Designing a Minibinder for a Blastopirellula Protein

The target was the carboxypeptidase regulatory-like domain-containing protein from Blastopirellula.

Target sequence: MGASGCNATSGPPTGVVQGQVTFDGKPVTNGDITFYSGELGSGISEALDADGKYVTQTPIRTGSYTVTILPPSQPPPEDPRQLIVRVVSKDIPAKYRDPKKSGLRIDVREGDNSFDIEMSE

Starting binder sequence: NVLEEILKELDEFEKSQKNSNFPKFYEVKDGDEVIAYVFFQKSPDGKKLKVLIQIEGEPPYRMTLDEAKRYIKALLQ

This is the structural model for those sequences.
Amino acid sequence: MGASGCNATSGPPTGVVQGQVTFDGKPVTNGDITFYSGELGSGISEALDADGKYVTQTPIRTGSYTVTILPPSQPPPEDPRQLIVRVVSKDIPAKYRDPKKSGLRIDVREGDNSFDIEMSE
Amino acid sequence: NVLEEILKELDEFEKSQKNSNFPKFYEVKDGDEVIAYVFFQKSPDGKKLKVLIQIEGEPPYRMTLDEAKRYIKALLQ
């Protein structure tokens, strides 16, 4: 059948996370949501859509994740040593951008997970 | 060297994705201080290896894995 390496794709249990990000009740449509666990070595980043919604495009390992909401991602500058113009997002308070301060956590379970985030100042 | 560590992790991610499609996460440290976060994942269509690099105090950068390697190699010069 397939090579032994190909069969290794059936690994640890995984889940998919979906939800909506809002700020003061309004969808956040210019940003990225990130999930990460240093303990698991696992994480993913997804862009928020026009309704402030997201879905993890690939299943991630089950476990506990810290969540942050970041300003919209940019392509790298043509010269990596150049300063880039900082994008300031008024819809994303600074604390939610910092994994040490966001206070957002999810326990991802096998299968489908729902995680809606309401941000406020 | 922090930049060499990132490049090593990019290479390891590329190799791992030939046998797995699990996204990965790496904390870039200077001593005991985390200075950046790197997210490794495939594009939604499964055809490209993508990287998002988040450095504290800067907007995140999204690029292909090949772009990330070139970026890091340029900084090492």
């Amino acid at each position: 059948m397939g090579a032994s390496g190909c069969n290794a794709t059936s690994g640890p249990p995984t889940g998919v996370v979906q939800g909506q990000v809002t700020f003061d009740g309004k969808p956040v449509t210019n940003g990225d949501i990130t999930f990460y666990s240093g303990e698991l070595g696992s994480g993913i980043s997804e862009a928020l859509d026009a309704d402030g919604k997201y879905v993890t495009q690939t299943p991630i390992r089950t476990g506990s994740y810290t969540v942050t909401i970041l300003p919209p991602s940019q392509p790298p500058p043509e010269d990596p040593r150049q300063l880039i113009v900082r994008v300031v997002s008024k819809d994303i308070p600074a604390k939610y951008r910092d994994p040490k301060k966001s206070g957002l956590r999810i326990d991802v379970r096998e299968g489908d997970n729902s995680f809606d985030i309401e941000m406020s100042e | 060297n922090v930049l060499e560590e990132i490049l090593k992790e990019l290479d390891e991610f590329e190799k791992s994705q030939k046998n797995s499609n699990f996204p990965k996460f790496y904390e870039v440290k200077d001593g005991d201080e985390v200075i950046a976060y790197v997210f490794f994942q495939k594009s939604p269509d499964g055809k490209k290896l993508k990287v998002l690099i988040q450095i504290e105090g800067e907007p995140p950068y999204r690029m292909t894995l090949d772009e990330a390697k070139r970026y890091i190699k340029a900084l090492l010069q």

All structures and outcomes were computed rather than measured, with each effect inferred by comparing predicted interfaces.

The first round tried Phe22Glu, which was predicted to tie on binding with the working design, the best binder so far. In its binder loop, Phe22 had rested against the target's Pro12 and Thr14, whereas the glutamate formed a salt bridge with the target's Arg61. One kind of contact apparently paid for the loss of the other. The starting sequence remained the working design.

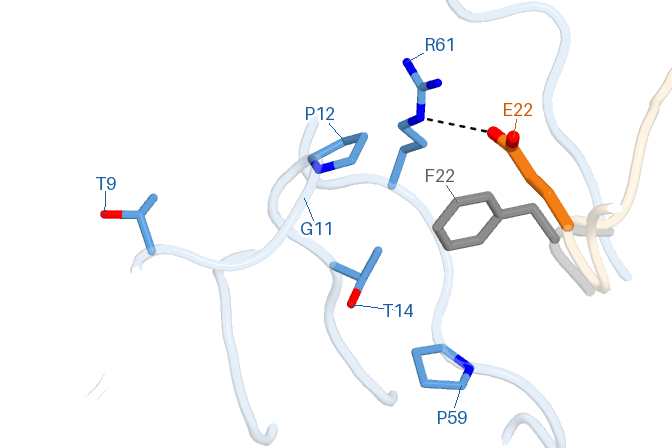
Phe22Glu near the target's Pro12, Thr14 and Arg61, with the old side chain in gray, the new one in orange and target residues in blue. Here and below, any dashes link polar atoms that lie close in one sampled model; the text goes by what most predictions agree on, which may be fewer bonds.

Glu56Asp came next, and can be thought of as a neutral mutation for predicted binding. Neither acid made a lasting target contact from this binder loop. Nearby contacts shifted, including a new hydrogen bond from the binder's Gln54 to the target's Tyr36, but with no net benefit. Glu56 stayed.

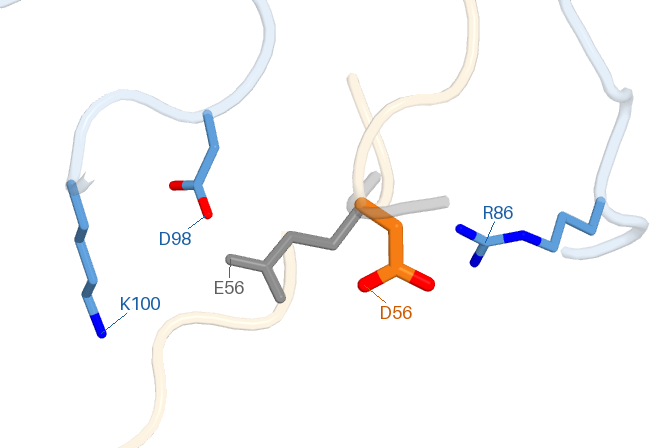
Glu56Asp with the target's Arg86, Asp98 and Lys100.

Relative to the working design, Tyr61His gave a roughly equivalent binder in the model. Tyr61, on the binder's fourth strand, had lain against the target's Pro77 and Ile84. Histidine kept Pro77, touched Leu83 and Val85, and hydrogen-bonded to the target backbone at Pro75 and Leu83. The site seemed to accept either polar aromatic ring, and the tyrosine was retained.

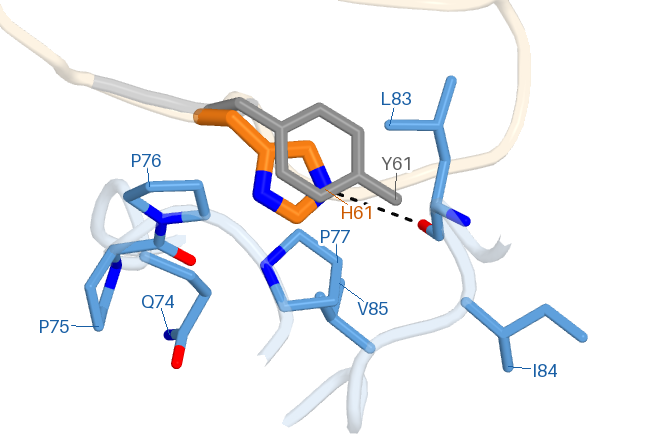
Tyr61His among the target's Pro75, Pro77, Leu83, Ile84 and Val85.

Phe39Asn + Leu75Phe was predicted to lose to the working design on binding. Phe39, on the binder's second strand, had covered the target's Thr34, Tyr36, Gly43, Ile44 and Ser45, while Leu75 on the second helix met the target's Pro80. The variant could not be placed reliably on the target. Losing a broad aromatic contact was a plausible cause, but the two mutations could not be judged separately. Both were dropped.

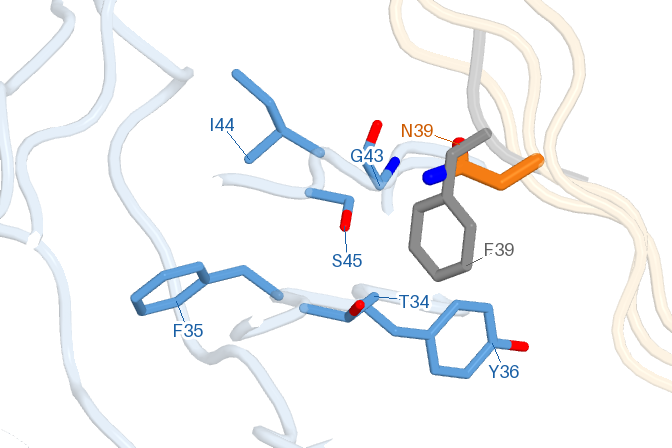
Phe39Asn beside the target's Thr34, Tyr36, Gly43, Ile44 and Ser45.

Phe25Asn amounted to a downgrade in predicted binding. From the binder's first strand, Phe25 had leaned on the target's Tyr36, Ser37 and Ser42, and with asparagine the model found no dependable arrangement of the complex. This single mutation suggested that the patch needed nonpolar cover, which a small amide supplies poorly. It was rejected.

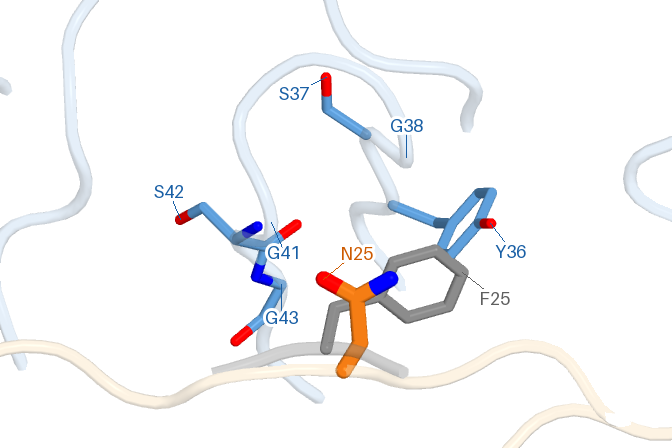
Phe25Asn beside the target's Tyr36, Ser37 and Ser42.

Pro44Leu left the binder about as good as the working design in the prediction. The binder's loop proline had touched the target's Gln57, while leucine found no consistent partner. Elsewhere, the binder's Tyr71 gained contact with the target's Leu83, and the binder's Phe22 and Pro23 lost some packing. The Gln57 contact looked dispensable, but with nothing gained overall, Pro44 stayed.

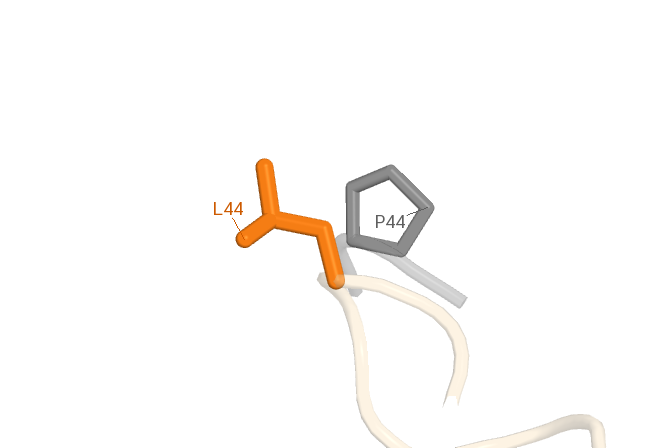
Pro44Leu, with the old binder laid onto the new pose and no target residue close enough to be drawn.

Against the working design, Leu52Asp + Gln54Met was computed to lose on binding. Both positions lay on the binder's third strand, where Leu52 had met the target's Ser45 and Gln54 the target's Leu70. The variant's placement was too uncertain to read new contacts. Burying an aspartate in place of leucine could have been costly, although the methionine might also have contributed. Neither was kept.

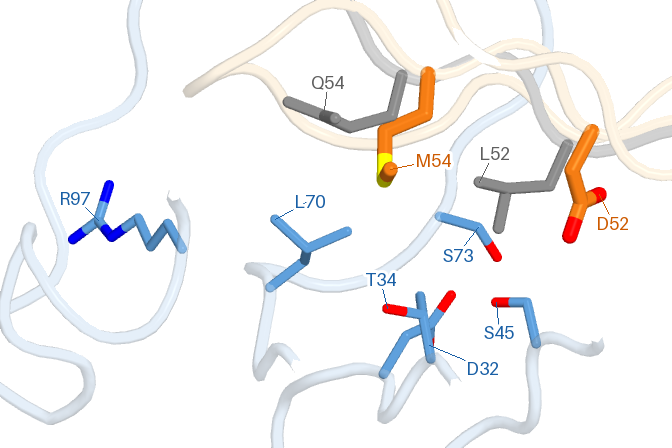
Leu52Asp + Gln54Met with the target's Asp32, Thr34, Ser45 and Leu70.

Glu56Ile + Pro59Lys + Tyr61Pro was a step down for predicted binding. The binder's Glu56 had no regular partner, but its Pro59 had nestled against the target's Gln74, Arg86 and Val87, and its Tyr61 against the target's Pro77 and Ile84. No trustworthy bound structure emerged. Proline lacks a backbone NH and often disrupts strands, so position 61 was a reasonable suspect, though an unproven one. The set was discarded.

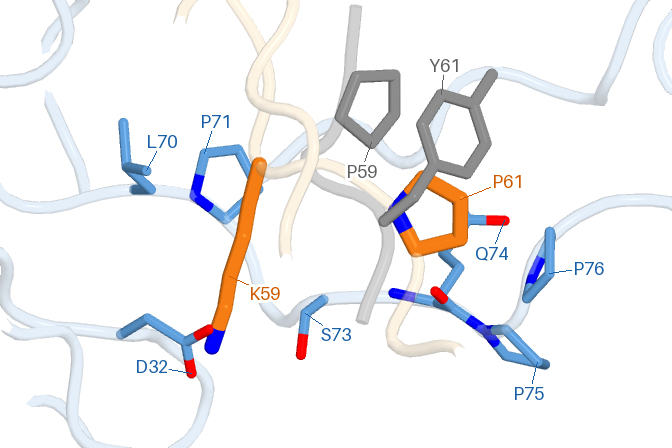
Pro59Lys + Tyr61Pro near the target's Leu70, Ser73, Gln74 and Pro76, with the variant laid onto the earlier design's pose.

With Glu27Asp, the modelled binder was on a par with the working design. Neither side chain engaged the target consistently from the binder's first strand, so shortening the acid presumably mattered little. The binder's Pro59 lost contact with the target's Val87 without evident cost. The starting sequence still stood.

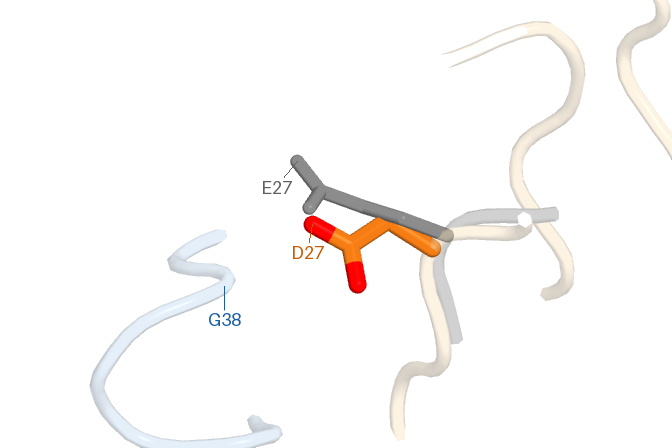
Glu27Asp near the target's Gly38.

Ala74Lys + Gln77Trp was predicted to beat the working design on binding. On the binder's second helix, lysine touched the target's Pro80, as alanine had. At the binder's tip, tryptophan grazed the target's Arg81, where glutamine had made no stable contact. Larger side chains may have covered this edge better, but such modest contact changes did not clearly explain the gain or assign it to either mutation. The pair entered the working design.

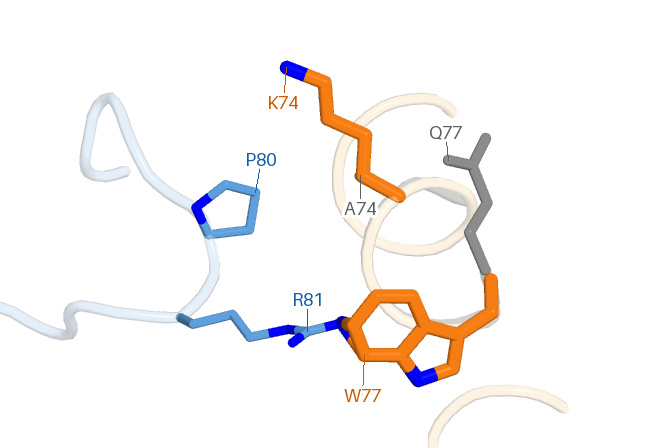
Ala74Lys + Gln77Trp beside the target's Pro80 and Arg81.

Lys24Gln + Pro59Val + Trp77Gln counted as an upgrade to predicted binding. The binder's Gln24 brushed the target's Gly41 and Gly43 much as lysine had, and restoring Gln77 gave up the light touch on the target's Arg81. The clearest change was in the binder loop at position 59. Proline had by then only skimmed the target, whereas valine sat against its Pro71, Ser73, Gln74 and Val87. The branched side chain plausibly fitted better, although it was not tested alone. All three mutations were carried forward, leaving only Lys74 from the previous round.

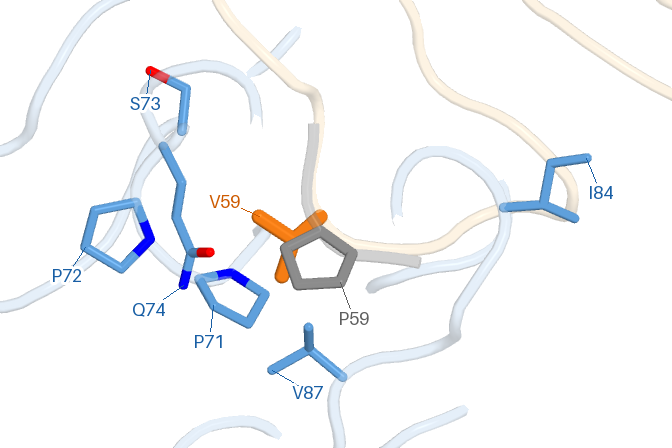
Pro59Val with the target's Pro71, Ser73, Gln74 and Val87.

Relative to the working design, Glu56Phe + Glu58Lys + Pro60Arg made a poorer binder in the model. The two binder loop positions lost their faint contacts, Glu56 with the target's Ile84 and Glu58 with its Leu70 and Val87. On the fourth strand, Arg60 kept the proline's contacts with the target's Leu70, Ser73 and Gln74 backbone, and added a salt bridge to Asp32 and hydrogen bonds to Ser45 and the Pro71 backbone. However, the binder's Gln54 lost its hydrogen bond to the target's Tyr36. New polar bonds must repay the cost of shedding water, and these may not have, or the loop mutations may have outweighed them. None was adopted.

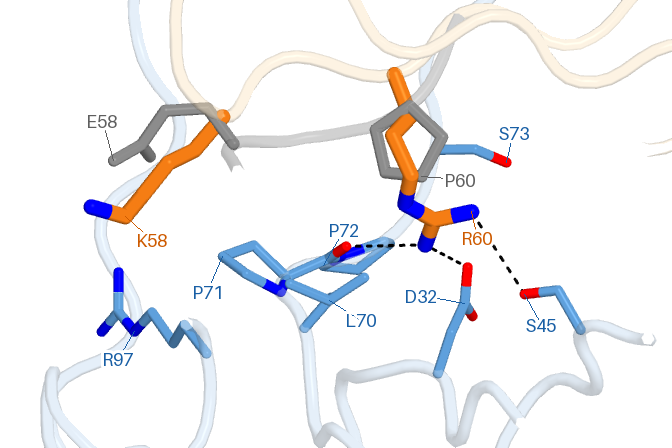
Glu58Lys + Pro60Arg with the target's Asp32, Ser45, Leu70, Pro71 and Arg97.

Against the working design, Phe25Leu was computed to win on binding. The binder's phenylalanine had spread over the target's Tyr36 to Gly38 and Gly41 to Gly43. Leucine touched just Tyr36 and Ser42 and kept the backbone hydrogen bond to Gly41, while the binder's Glu58 gained contact with the target's Ile84. Taken with the asparagine result, this suggested that the site preferred a compact hydrophobic side chain, even one that touched less of the target. Leu25 joined the working design.

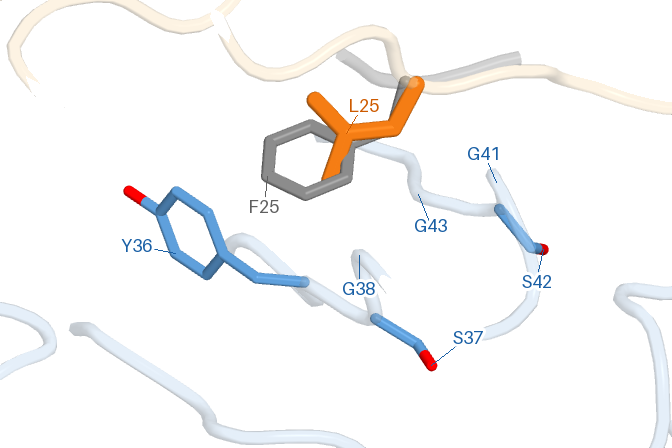
Phe25Leu with the target's Tyr36, Ser37, Gly38, Gly41, Ser42 and Gly43.

Arg62Leu can be regarded as neutral for predicted binding. Arg62, on the binder's fourth strand, had touched the target's Ser73 and Gln74 and hydrogen-bonded to both the side chain and backbone of Ser73. Leucine preserved only the backbone pairing with Gln74. That pairing therefore appeared to matter more than the arginine's side-chain bonds. Arg62 was left in place.

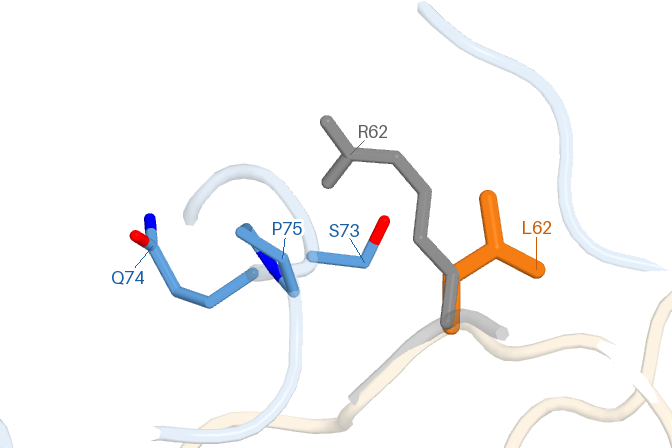
Arg62Leu beside the target's Ser73, Gln74 and Pro75.

Pro60Leu made the working design a better binder of the target, according to the model. Like proline, the binder's leucine touched the target's Leu70 and paired with the Gln74 backbone, but it also reached Ser73. The binder's Tyr71 gained a hydrogen bond to the target's Pro77 backbone, while Glu58 and Val59 of the binder lost some packing. Leucine probably suited the strand better than proline while offering a nonpolar partner to Leu70. It was carried forward.

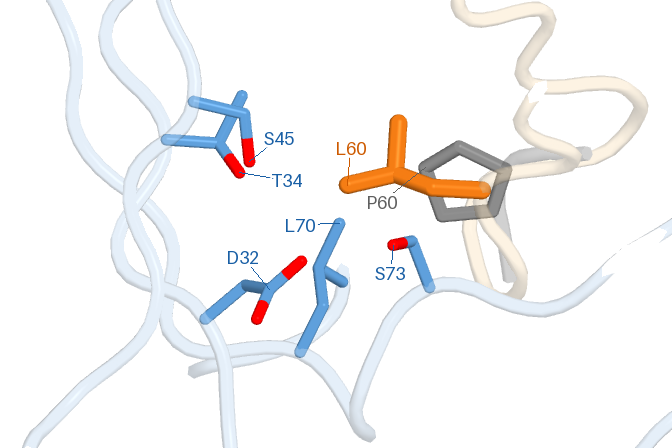
Pro60Leu with the target's Thr34, Ser45, Leu70 and Ser73.

Leu25Phe was predicted to lose heavily to the working design on binding. The restored ring kept leucine's contacts and again extended over the target's Ser37, Gly38 and Gly43. The binder's Phe22 and Pro23 gained contacts too, but its Tyr71 lost the hydrogen bond to the target's Pro77 backbone. The bulkier ring may have shifted how the binder sat, though the contacts did not fully explain so large a loss. Leu25 stayed.

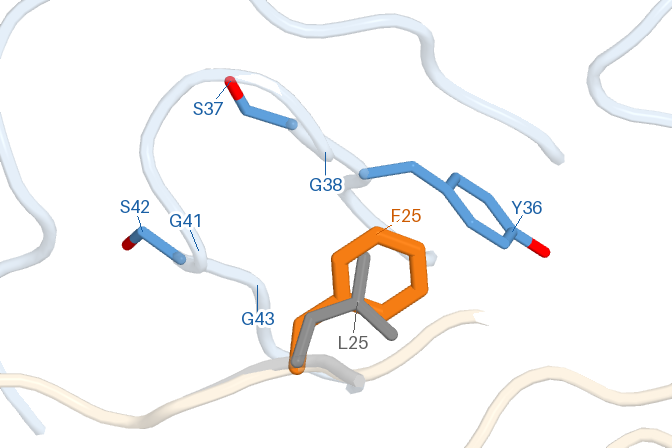
Leu25Phe with the target's Tyr36, Ser37, Gly38, Ser42 and Gly43.

Leu25Phe + Leu52Lys + Tyr71Phe represented a downgrade to predicted binding. The binder's Phe25 spread out as before, this time without the backbone bond to the target's Gly41. Lys52 hydrogen-bonded to the backbone of the target's Ser45, a residue leucine had only grazed. On the second helix, Phe71 remained against the target's Pro76 and Pro77 and exchanged Leu83 for Pro80, but lacked the hydroxyl that had bonded to the Pro77 backbone. Since Phe25 was unfavorable alone, the other mutations could not be blamed. The set was rejected.

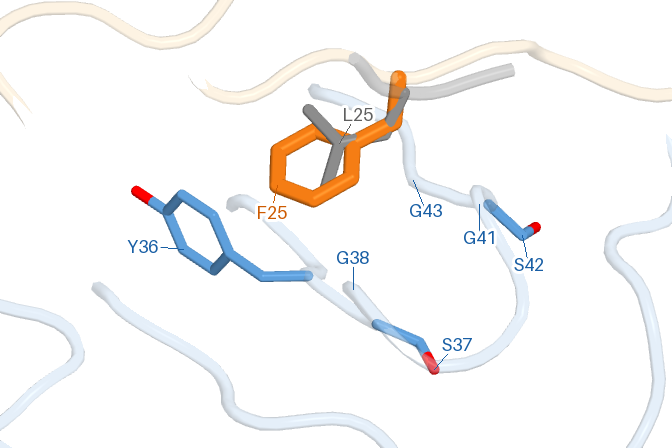
Leu25Phe against the target's Tyr36, Gly38, Gly41 and Ser42.

Relative to the working design, Leu25Phe + Arg62Lys produced a far poorer binder in the prediction. The binder's Phe25 again took the wider footprint around the target's Tyr36. Lys62 touched the target's Ser73 and kept the backbone pairing with Gln74, but lost arginine's hydrogen bonds to Ser73. Leucine had been tolerated at 62, and Phe25 alone had caused a large loss, so the ring was the likelier cause. The working design was unchanged.

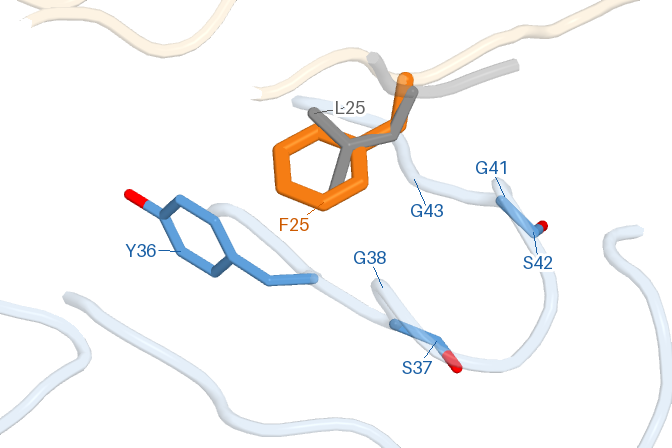
Leu25Phe near the target's Tyr36, Ser37, Ser42 and Gly43.

Leu25Phe + Tyr71Phe was computed to fall far behind the working design on binding. The binder's Phe25 once more covered the broader patch, and its Phe71 touched the target's Pro76, Pro77, Pro80 and Leu83 without tyrosine's hydrogen bond. Phe25 could have accounted for the loss by itself. The same pair had fared less badly alongside Leu52Lys, hinting that the lysine helped in that setting. Neither mutation was kept.

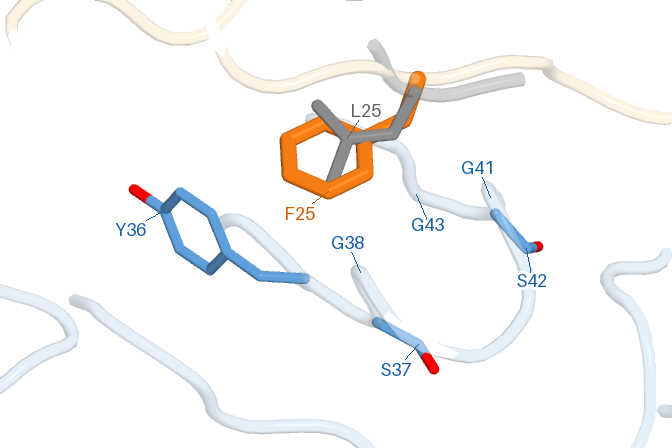
Leu25Phe alongside the target's Tyr36, Ser37, Gly38 and Gly41.

The best design overall carried Lys24Gln + Phe25Leu + Pro59Val + Pro60Leu + Ala74Lys. It was predicted to bind far better than the starting binder, with a confidently modelled interface.

Final binder sequence: NVLEEILKELDEFEKSQKNSNFPQLYEVKDGDEVIAYVFFQKSPDGKKLKVLIQIEGEVLYRMTLDEAKRYIKKLLQ

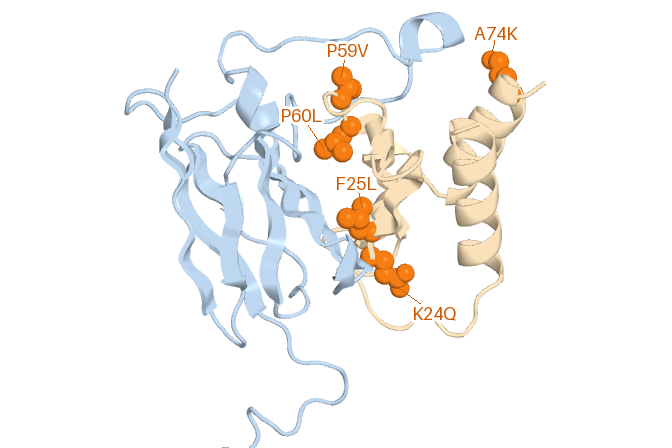
The whole final complex, with the target in pale blue, the binder in pale orange and the side chains that differ from the start as orange spheres.

The predictions favored nonpolar cover over the target's strands around Tyr36. Binder position 25 did best with leucine against the target's Tyr36 and Ser42, and both the bulkier phenylalanine and the polar asparagine were choices to avoid. The binder's Phe39 covered the target's Thr34, Tyr36 and Gly43, and its Gln54 hydrogen-bonded to Tyr36. Both seemed worth preserving, although each was replaced only in combination with another mutation.

Along the target's stretch from Leu70 to Leu83, the predictions favored a binder strand paired with the Gln74 backbone, with leucine at binder position 60, tyrosine or histidine at 61, and, less certainly, valine at 59. Position 62 accepted arginine or leucine. The binder's Tyr71 supplied a ring against the target's Pro76 and Pro77 and a hydroxyl for the Pro77 backbone, while its Leu75 met Pro80. Combinations placing aspartate at binder position 52, arginine at 60 or proline at 61 were disfavored, and the swaps at 22, 27, 44 and 56 made little difference on their own. Overall, the predictions favored well-sized hydrophobic side chains and intact backbone pairing over added bulk or extra salt bridges.